Client: The target is a DUF2007 domain-containing protein from Acidimicrobiales: MGWFARRKAAGVEHEEHEEPVVIDLGLQKGFEVEYQVSRLHELGLEVFLLAQSENPRLGDLFPKHCRLYVPPADVPRVRAELEAVGLL

The starting minibinder is: SEEELLKILVSIALKLRSGEMSAKEVAEEIRRILKEFTGGKLSEEQYDRIASWALAVMREGEVESEEELREVLRQFIRSVIRIMERANA

Co-folded model of the target and the binder:
């Protein structure tokens, strides 16, 4: 533990995957975001989309609150791709 | 088994929120379950990342009810399946 604990030397702590960054996309058409997530996966960017209905009685055609969970190392590239297609 | 996995993950999420399981215990258990569900075919890095996502989803403050929790964890499971499909091309 000692004074080296802050360095992340215990085990393989150089991996920062334990704490994903959340990019809040706001209300989006679910199918549109799903298409872009598929593109991100094809680029090797392993992101996770959470699409939550504010009212579950609304069908899947209505916008959902979309949050994208992104590995910290991939955030700049993911943001760039999302900005290019107008989702940010 | 997708439904069976969902029941297990919801149970774990409820234990996390009640304090019955710690975040470390939950992450370790999710990782083990994911390895079994995927047949061990992903990398260790992927298992760590996916388990980290599950933990974050289980702690999401805007997911308040068990029904909402079930909804989001089902989405999580479907995403894991898609990851497996890409890895096993």
């Amino acid at each position: 533990m000692g004074w080296f604990a802050r360095r992340k030397a215990a085990g393989v702590e150089h991996e920062e995957h334990e704490e994903p960054v959340v990019i809040d996309l706001g209300l989006q058409k679910g199918f549109e975001v799903e298409y872009q997530v598929s593109r991100l996966h094809e680029l090797g960017l392993e992101v996770f989309l959470l699409a939550q209905s504010e009212n579950p009685r609304l069908g899947d055609l209505f916008p959902k609150h979309c949050r994208l969970y992104v590995p910290p190392a991939d955030v700049p590239r993911v943001r760039a791709e999302l900005e290019a297609v107008g989702l940010l | 088994s997708e439904e069976e996995l969902l029941k297990i993950l919801v149970s774990i999420a409820l234990k996390l929120r009640s304090g019955e399981m710690s975040a470390k215990e939950v992450a370790e258990e999710i990782r083990r379950i994911l390895k079994e569900f995927t047949g061990g075919k992903l990398s260790e890095e992927q298992y760590d990342r996916i388990a980290s996502w599950a933990l974050a989803v289980m702690r999401e403050g805007e997911v308040e009810s068990e029904e909402e929790l079930r909804e989001v964890l089902r989405q999580f499971i479907r995403s894991v399946i898609r990851i497996m499909e890409r890895a096993n091309a």

Consultant: Every structure and outcome here is computed, and none is confirmed by experiment.

Client: Is the F76L+I83F candidate predicted to bind the target more strongly than the start?

Consultant: No, its predicted binding is comparable. Binder Leu76 rests against target Phe48 as Phe76 did, suggesting that a smaller hydrophobic side chain can serve there. On the same helix, binder Phe83 reaches target His41 where Ile83 had no stable partner, but binder Glu62 loses its hydrogen bonds. The start remains the running best.

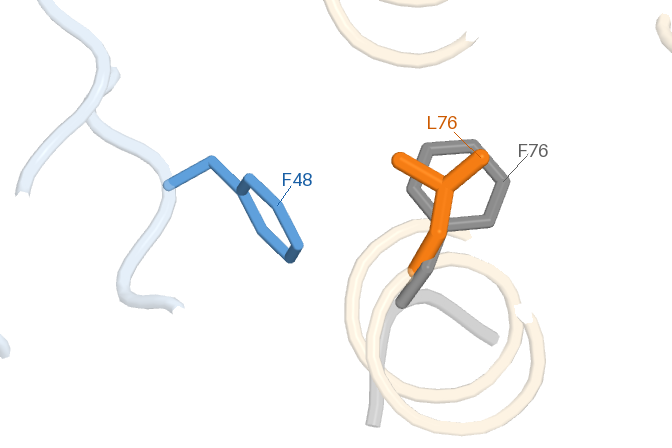
F76L beside target Phe48, with the old side chain gray, the new one orange and the target's residue blue. Each close-up shows one of several predicted models, with close polar atoms joined by dashes; only those that persist from model to model count as bonds in the text.

Client: Can you tell me whether F76Y+R86Y damages the interface?

Consultant: Yes, predicted binding suffers. The swaps add a hydroxyl to the ring that meets target Phe48 and replace the arginine that hydrogen-bonds to target His41. Burying a hydroxyl without a partner can be costly, but this candidate cannot be placed reliably on the target, so that is conjecture.

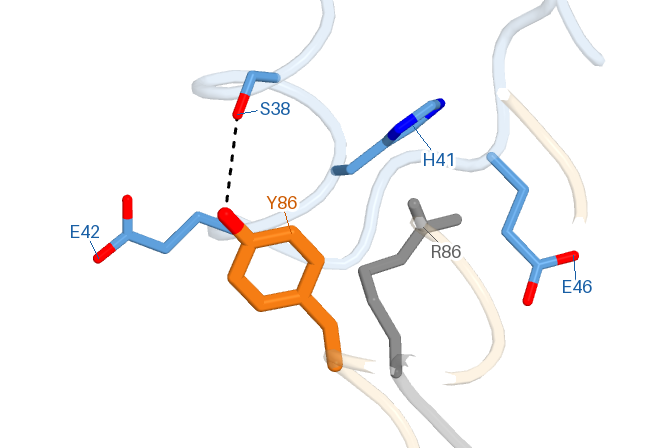
R86Y with target Ser38, His41, Glu42 and Glu46.

Client: Does R49K+E68K+Q75E hold on to the target more tightly?

Consultant: Seemingly not; its modelled grip loosens. In the running best, binder Arg49 lies against target Glu46 and Pro71, binder Glu68 grazes target Gln52, and binder Gln75 hydrogen-bonds to the backbone of target Ala51. Glutamate lacks glutamine's hydrogen-bond donor, which might matter, though the new contacts are too uncertain to tell.

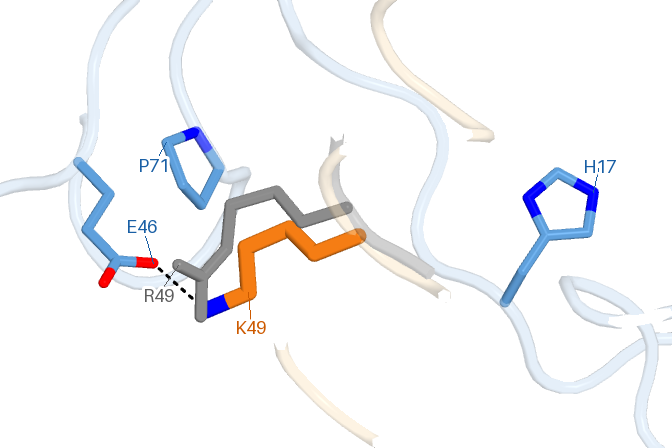
R49K with target His17, Glu46 and Pro71.

Client: Any binding penalty from A56W+E60M+F76E?

Consultant: Yes, a large predicted penalty. No trustworthy arrangement emerges, but each swap has a plausible cost. Tryptophan adds bulk where binder Ala56 fits against target Pro20 and Tyr69. Methionine cannot reproduce binder Glu60's salt bridge to target Arg67, and glutamate puts a charge beside the hydrophobic ring of target Phe48.

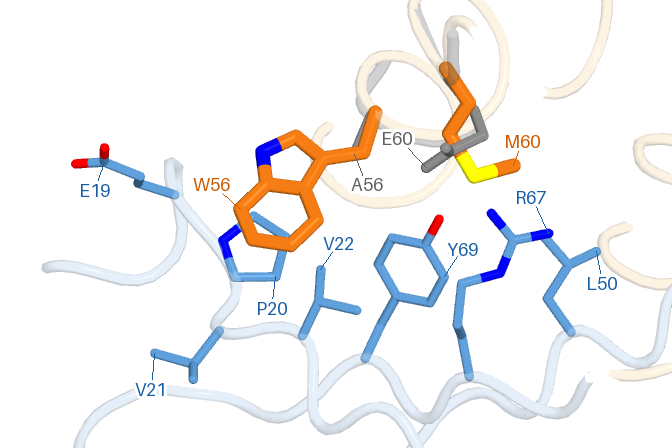
A56W+E60M laid onto the earlier design's pose, near target Pro20, Arg67 and Tyr69.

Client: How does E62P+V72L fare against the running best?

Consultant: It is predicted to fare worse. Binder Glu62, in a loop, pairs with target Arg67 and hydrogen-bonds to target His65 and, through its backbone, target Gln52. Proline removes the charge and the backbone amide hydrogen, while leucine may crowd the spot where binder Val72 meets target Leu50. With the binder's placement unresolved, neither swap can be singled out.

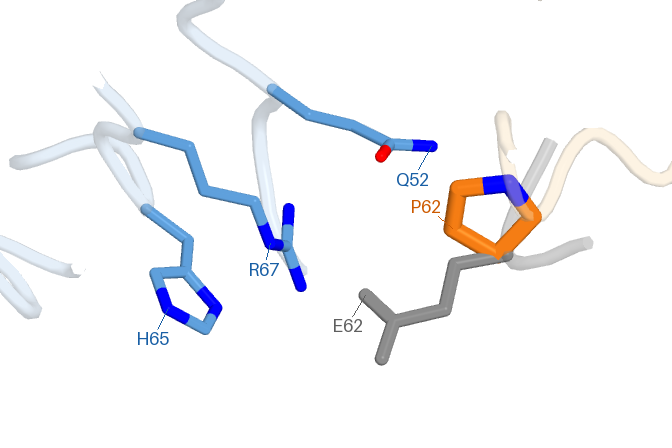
E62P with target Gln52, His65 and Arg67.

Client: Would E62L+E71D hurt the binder's grip?

Consultant: No, binding is expected to hold steady. The binder shifts, its Leu62 only brushing target Gln52 and Arg67, while its Asp71 skims target Ala51 much as Glu71 did. Binder Glu62's polar contacts thus look dispensable, so losing that charge probably doesn't explain the proline candidate. The start is still the running best.

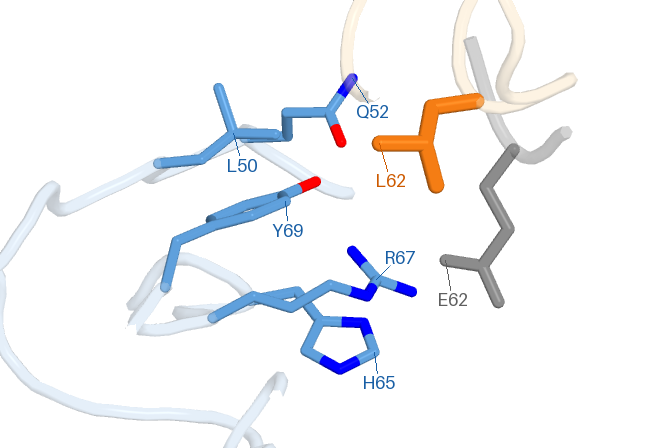
E62L with target Gln52, His65 and Arg67.

Client: Is W53Y+A56E+Q75E predicted to bind more strongly?

Consultant: No, it is predicted to bind more weakly. Binder Trp53, on helix 3, spreads across target Pro20, Glu46, Val47 and Phe48, and tyrosine offers less surface. The other swaps bring acids to sites facing target Pro20 and the backbone of target Ala51. Any of these could hurt, and there is no dependable structure to separate them.

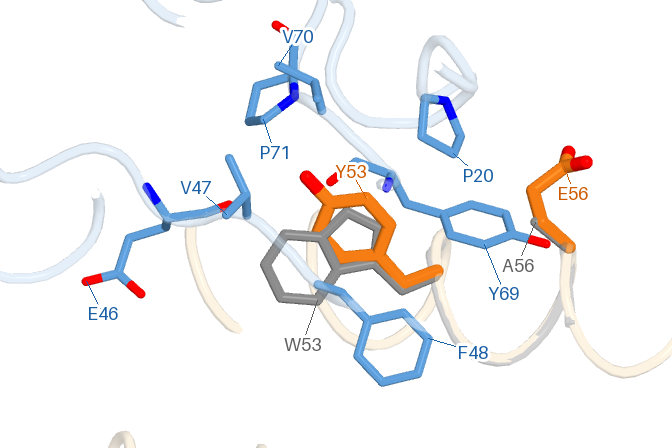
W53Y+A56E laid onto the earlier design's pose, near target Pro20, Phe48 and Tyr69.

Client: Does E60A+R86K damage the interface?

Consultant: Yes, binding is expected to suffer. Alanine cannot make binder Glu60's links to target Arg67 and Tyr69, and lysine lacks the flat, hydrogen-bonding head that binder Arg86 can offer target His41. That is inferred from the old contacts, since the new ones are uncertain.

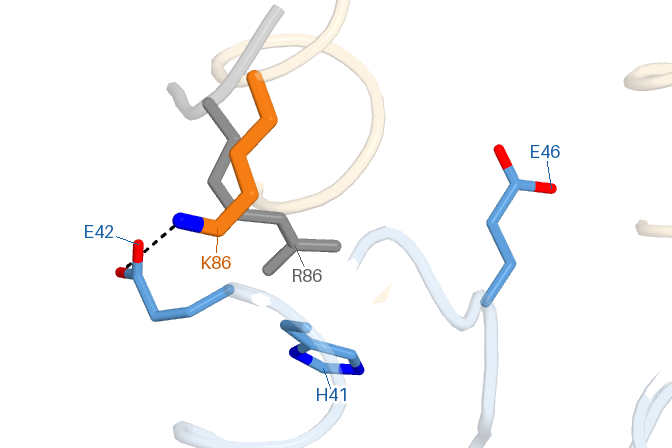
R86K with target His41, Glu42 and Glu46.

Client: Does E60D+R86Y hold the target more tightly?

Consultant: Seemingly yes, by a large predicted margin. Binder Asp60 keeps the salt bridge to target Arg67 and the hydrogen bond to target Tyr69 on a shorter side chain. Binder Tyr86 gives up arginine's hydrogen bond and lies against target His41 and Glu42. The binder shifts, and its Trp53 leaves target Glu46 and gains target Tyr69, Val70 and Pro71. That reseating may explain the gain, though neither swap is isolated. Both carry forward in the new running best.

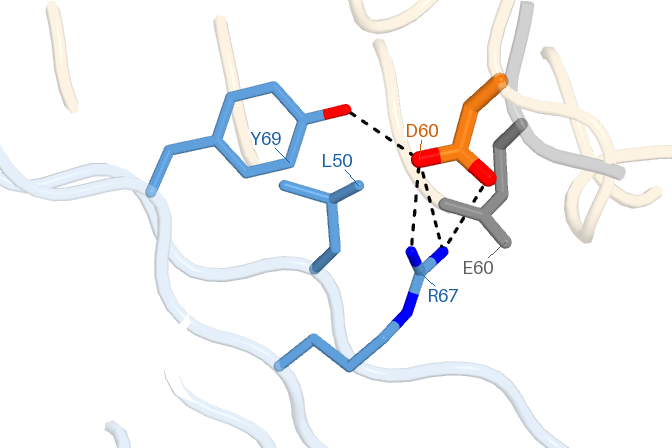
E60D with target Leu50, Arg67 and Tyr69.

Client: Any penalty from E44Q+D60Q+F76T?

Consultant: Yes, a heavy one in the prediction. Binder Glu44 has no stable target partner, so suspicion falls on the others: glutamine removes the charge facing target Arg67, and threonine offers target Phe48 little hydrophobic surface. The candidate's geometry is too doubtful to confirm either idea.

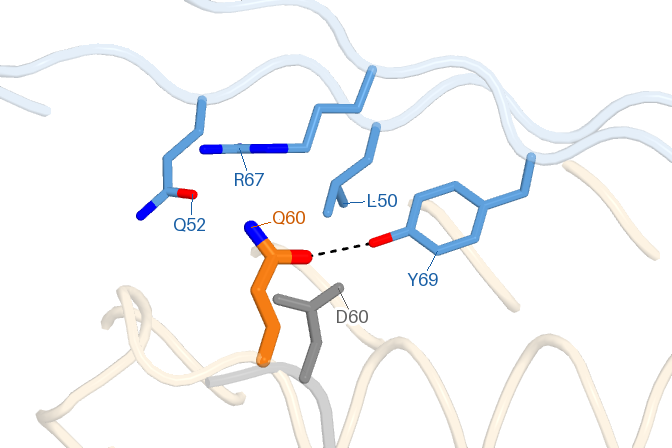
D60Q with target Leu50, Gln52, Arg67 and Tyr69.

Client: How does E44L+R49K+A56Y compare with the running best?

Consultant: It is predicted to fare about equally. Binder Lys49 keeps arginine's salt bridge to target Glu46 and adds contact with target Trp3. Binder Tyr56 leans on target Glu19 and Pro20, where alanine only grazed target Tyr69, and binder position 44 stays unengaged. The added contacts bring no evident benefit, and the swaps are not kept.

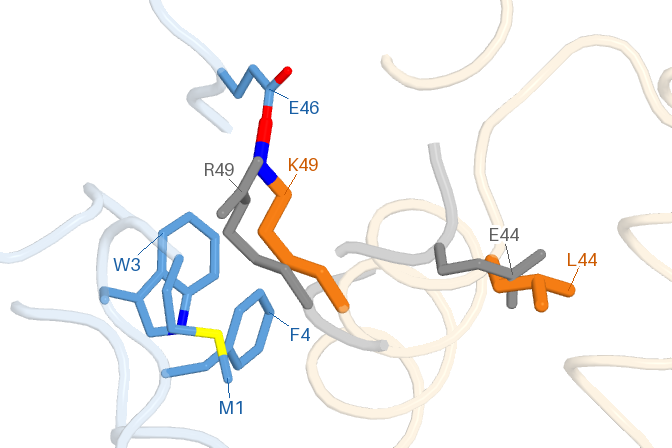
R49K+E44L with target Met1, Trp3, Phe4 and Glu46.

Client: Would S79A+Y86R hurt the grip?

Consultant: Yes, it would weaken predicted binding. Binder Ala79 meets target Phe48 as serine did, while binder Arg86 regains a hydrogen bond to target His41 but loses tyrosine's contact with target Glu42. The binder moves, parting its Trp53 from target Val70 and its Val57 from target Leu50. The lost packing may outweigh the recovered bond.

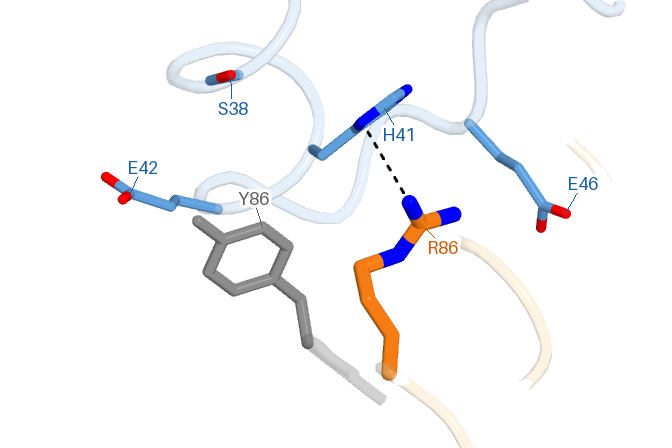
Y86R with target Ser38, His41, Glu42 and Glu46.

Client: Is D48V+R82S+Y86L predicted to bind more strongly?

Consultant: Yes, it appears stronger in the prediction. Binder Leu86 covers target His41 and Glu42 as tyrosine did, so a ring seems unnecessary there. Binder Ser82 keeps arginine's hydrogen bond to target His41 without reaching target Ser38, and binder position 48 remains peripheral. Binder Gln75 moves from target Ala51 to target Glu34 and Leu49. These contacts don't clearly explain the gain, but all three swaps join the running best.

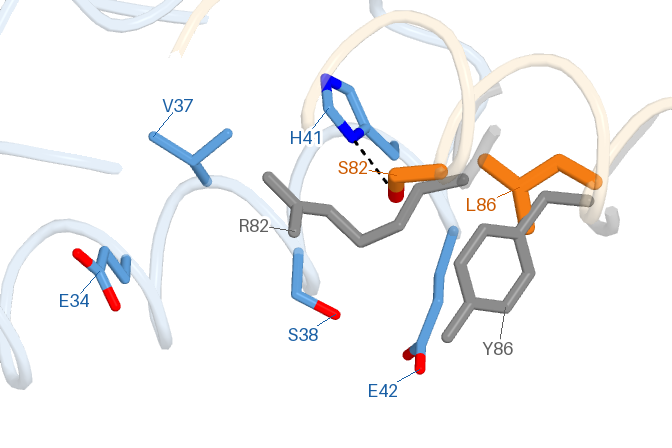
Y86L+R82S with target Ser38, His41 and Glu42.

Client: Can you say whether S79Y+L86R damages the interface?

Consultant: No, it is predicted to benefit binding. Binder Ser79 touched only target Phe48, whereas Tyr79 spans target His41, Val47 and Phe48 and hydrogen-bonds to the backbone of target Glu46. Binder Arg86 keeps leucine's contact with target His41 and forms a salt bridge with target Glu46. Arginine there accompanied a loss alongside binder Ala79, so its value may depend on its neighbours. Both swaps carry forward.

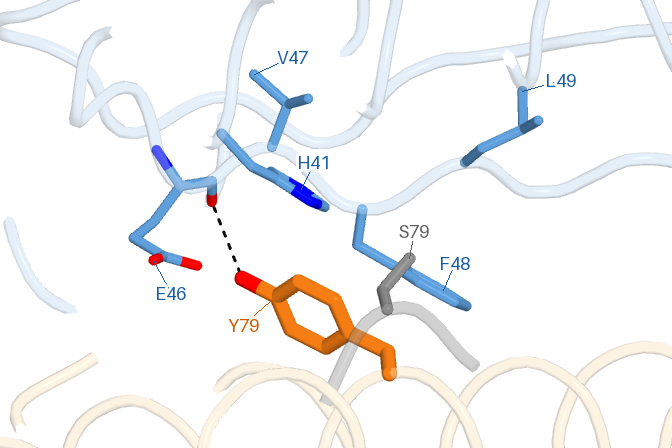
S79Y with target His41, Glu46, Val47 and Phe48.

Client: Does S52I+I83V+R86L hold on more tightly?

Consultant: Seemingly not; the computed grip loosens. Binder Ile52 reaches target Phe4, His17 and Glu19 but forfeits serine's hydrogen bond to the backbone of target Glu18. Binder Leu86 loses arginine's hold on target His41 and Glu46, and binder position 83 goes from marginal contact to nothing lasting. The lost polar links plausibly cost more than the new packing returns.

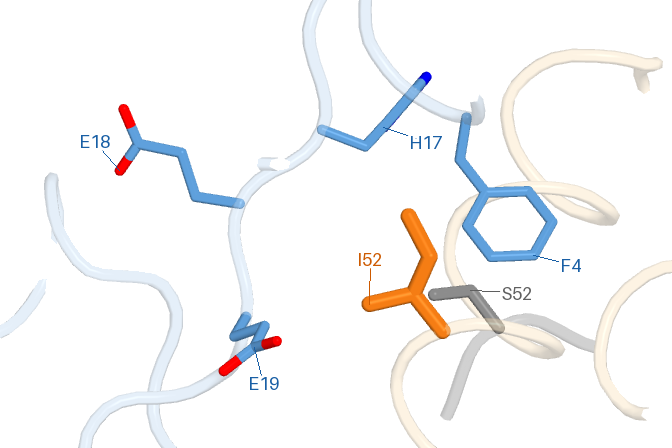
S52I with target Phe4, His17, Glu18 and Glu19.

Client: Any binding penalty from K7R+L16V+V48D?

Consultant: None is predicted, and no bonus either. Binder positions 7 and 16, on helix 1, make no lasting target contact before or after, and binder Asp48 loses only valine's glancing touch on target Glu18. The running best is unchanged.

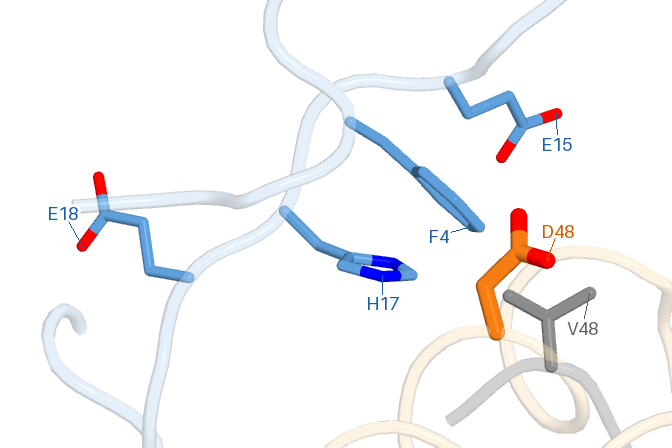
V48D with target Phe4, Glu15, His17 and Glu18.

Client: Briefly, how does V57E+I83R fare?

Consultant: It fares far worse in the prediction. Binder Val57 sat against target Phe48 and Tyr69; glutamate instead meets target Leu50, pairs with target Arg67 and hydrogen-bonds to target Tyr69. Binder Arg83 reaches target His41, where isoleucine skimmed target Glu46. However, the binder shifts, and its Ser52 and Trp53 lose their bonds to the backbone of target Glu18. A charge at a hydrophobic site may find partners at the expense of the wider fit.

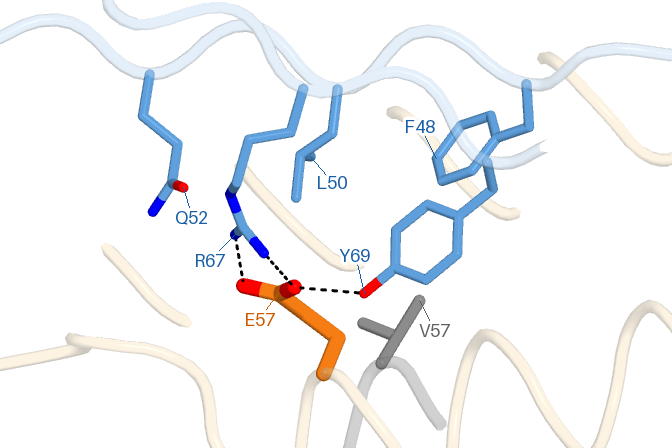
V57E with target Phe48, Leu50, Arg67 and Tyr69.

Client: Would D60W+A89K hurt the binder's grip?

Consultant: Yes, it would weaken modelled binding. Binder Trp60 rests on target Arg67 but loses aspartate's salt bridge to it and the hydrogen bond to target Tyr69. Binder Ala56 also parts from that tyrosine. Binder position 89 stays off the interface, so the lost acid is the likelier cause.

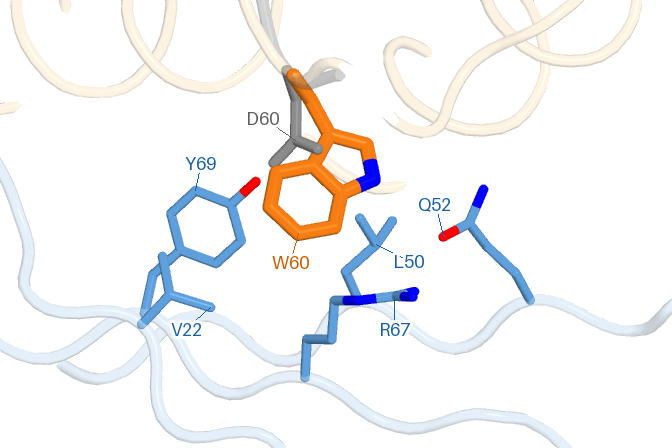
D60W with target Leu50, Arg67 and Tyr69.

Client: Which design comes out best overall?

Consultant: The one carrying D48V+E60D+S79Y+R82S, with binder position 86 back at its original arginine. It is predicted to bind far better than the start: SEEELLKILVSIALKLRSGEMSAKEVAEEIRRILKEFTGGKLSEEQYVRIASWALAVMRDGEVESEEELREVLRQFIRYVISIMERANA

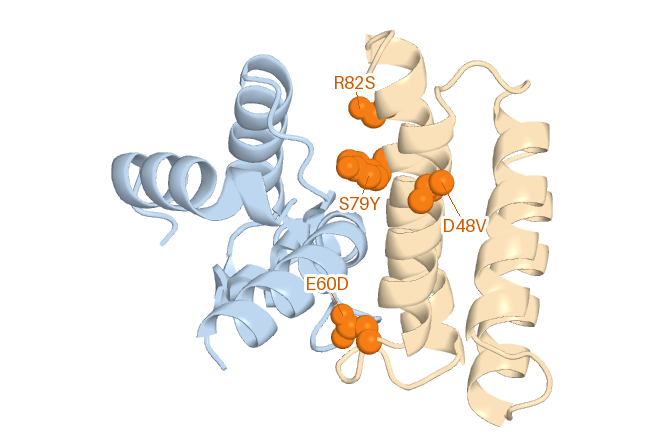
The whole final complex, with the target pale blue, the binder pale orange and side chains that differ from the start as orange spheres.

Client: So what does this target want from a binder?

Consultant: The predictions favor hydrophobic cover over target Pro20, Phe48, Leu50 and Tyr69, supplied by binder Trp53, Ala56 and Val57 on helix 3 and Val72 and Phe76 on helix 4. Binder Tyr79 extends that cover toward target His41 and adds a hydrogen bond to the target's backbone.

Around this core, they favor an acid at binder position 60, aspartate in the best design, facing target Arg67 and Tyr69, and a small hydrogen-bonding residue at binder position 52. With binder Tyr79 present, arginine at binder position 86 suits target Glu46, though tyrosine and leucine serve in other settings. The binder seems to tolerate leucine at 62 or 76, tyrosine at 56, and either valine or aspartate at 48.

The predictions disfavor charged or polar replacements at binder positions 57 and 76, removing the acid at 60, and possibly proline at 62. Because the swaps come in groups, each of these preferences is an inference.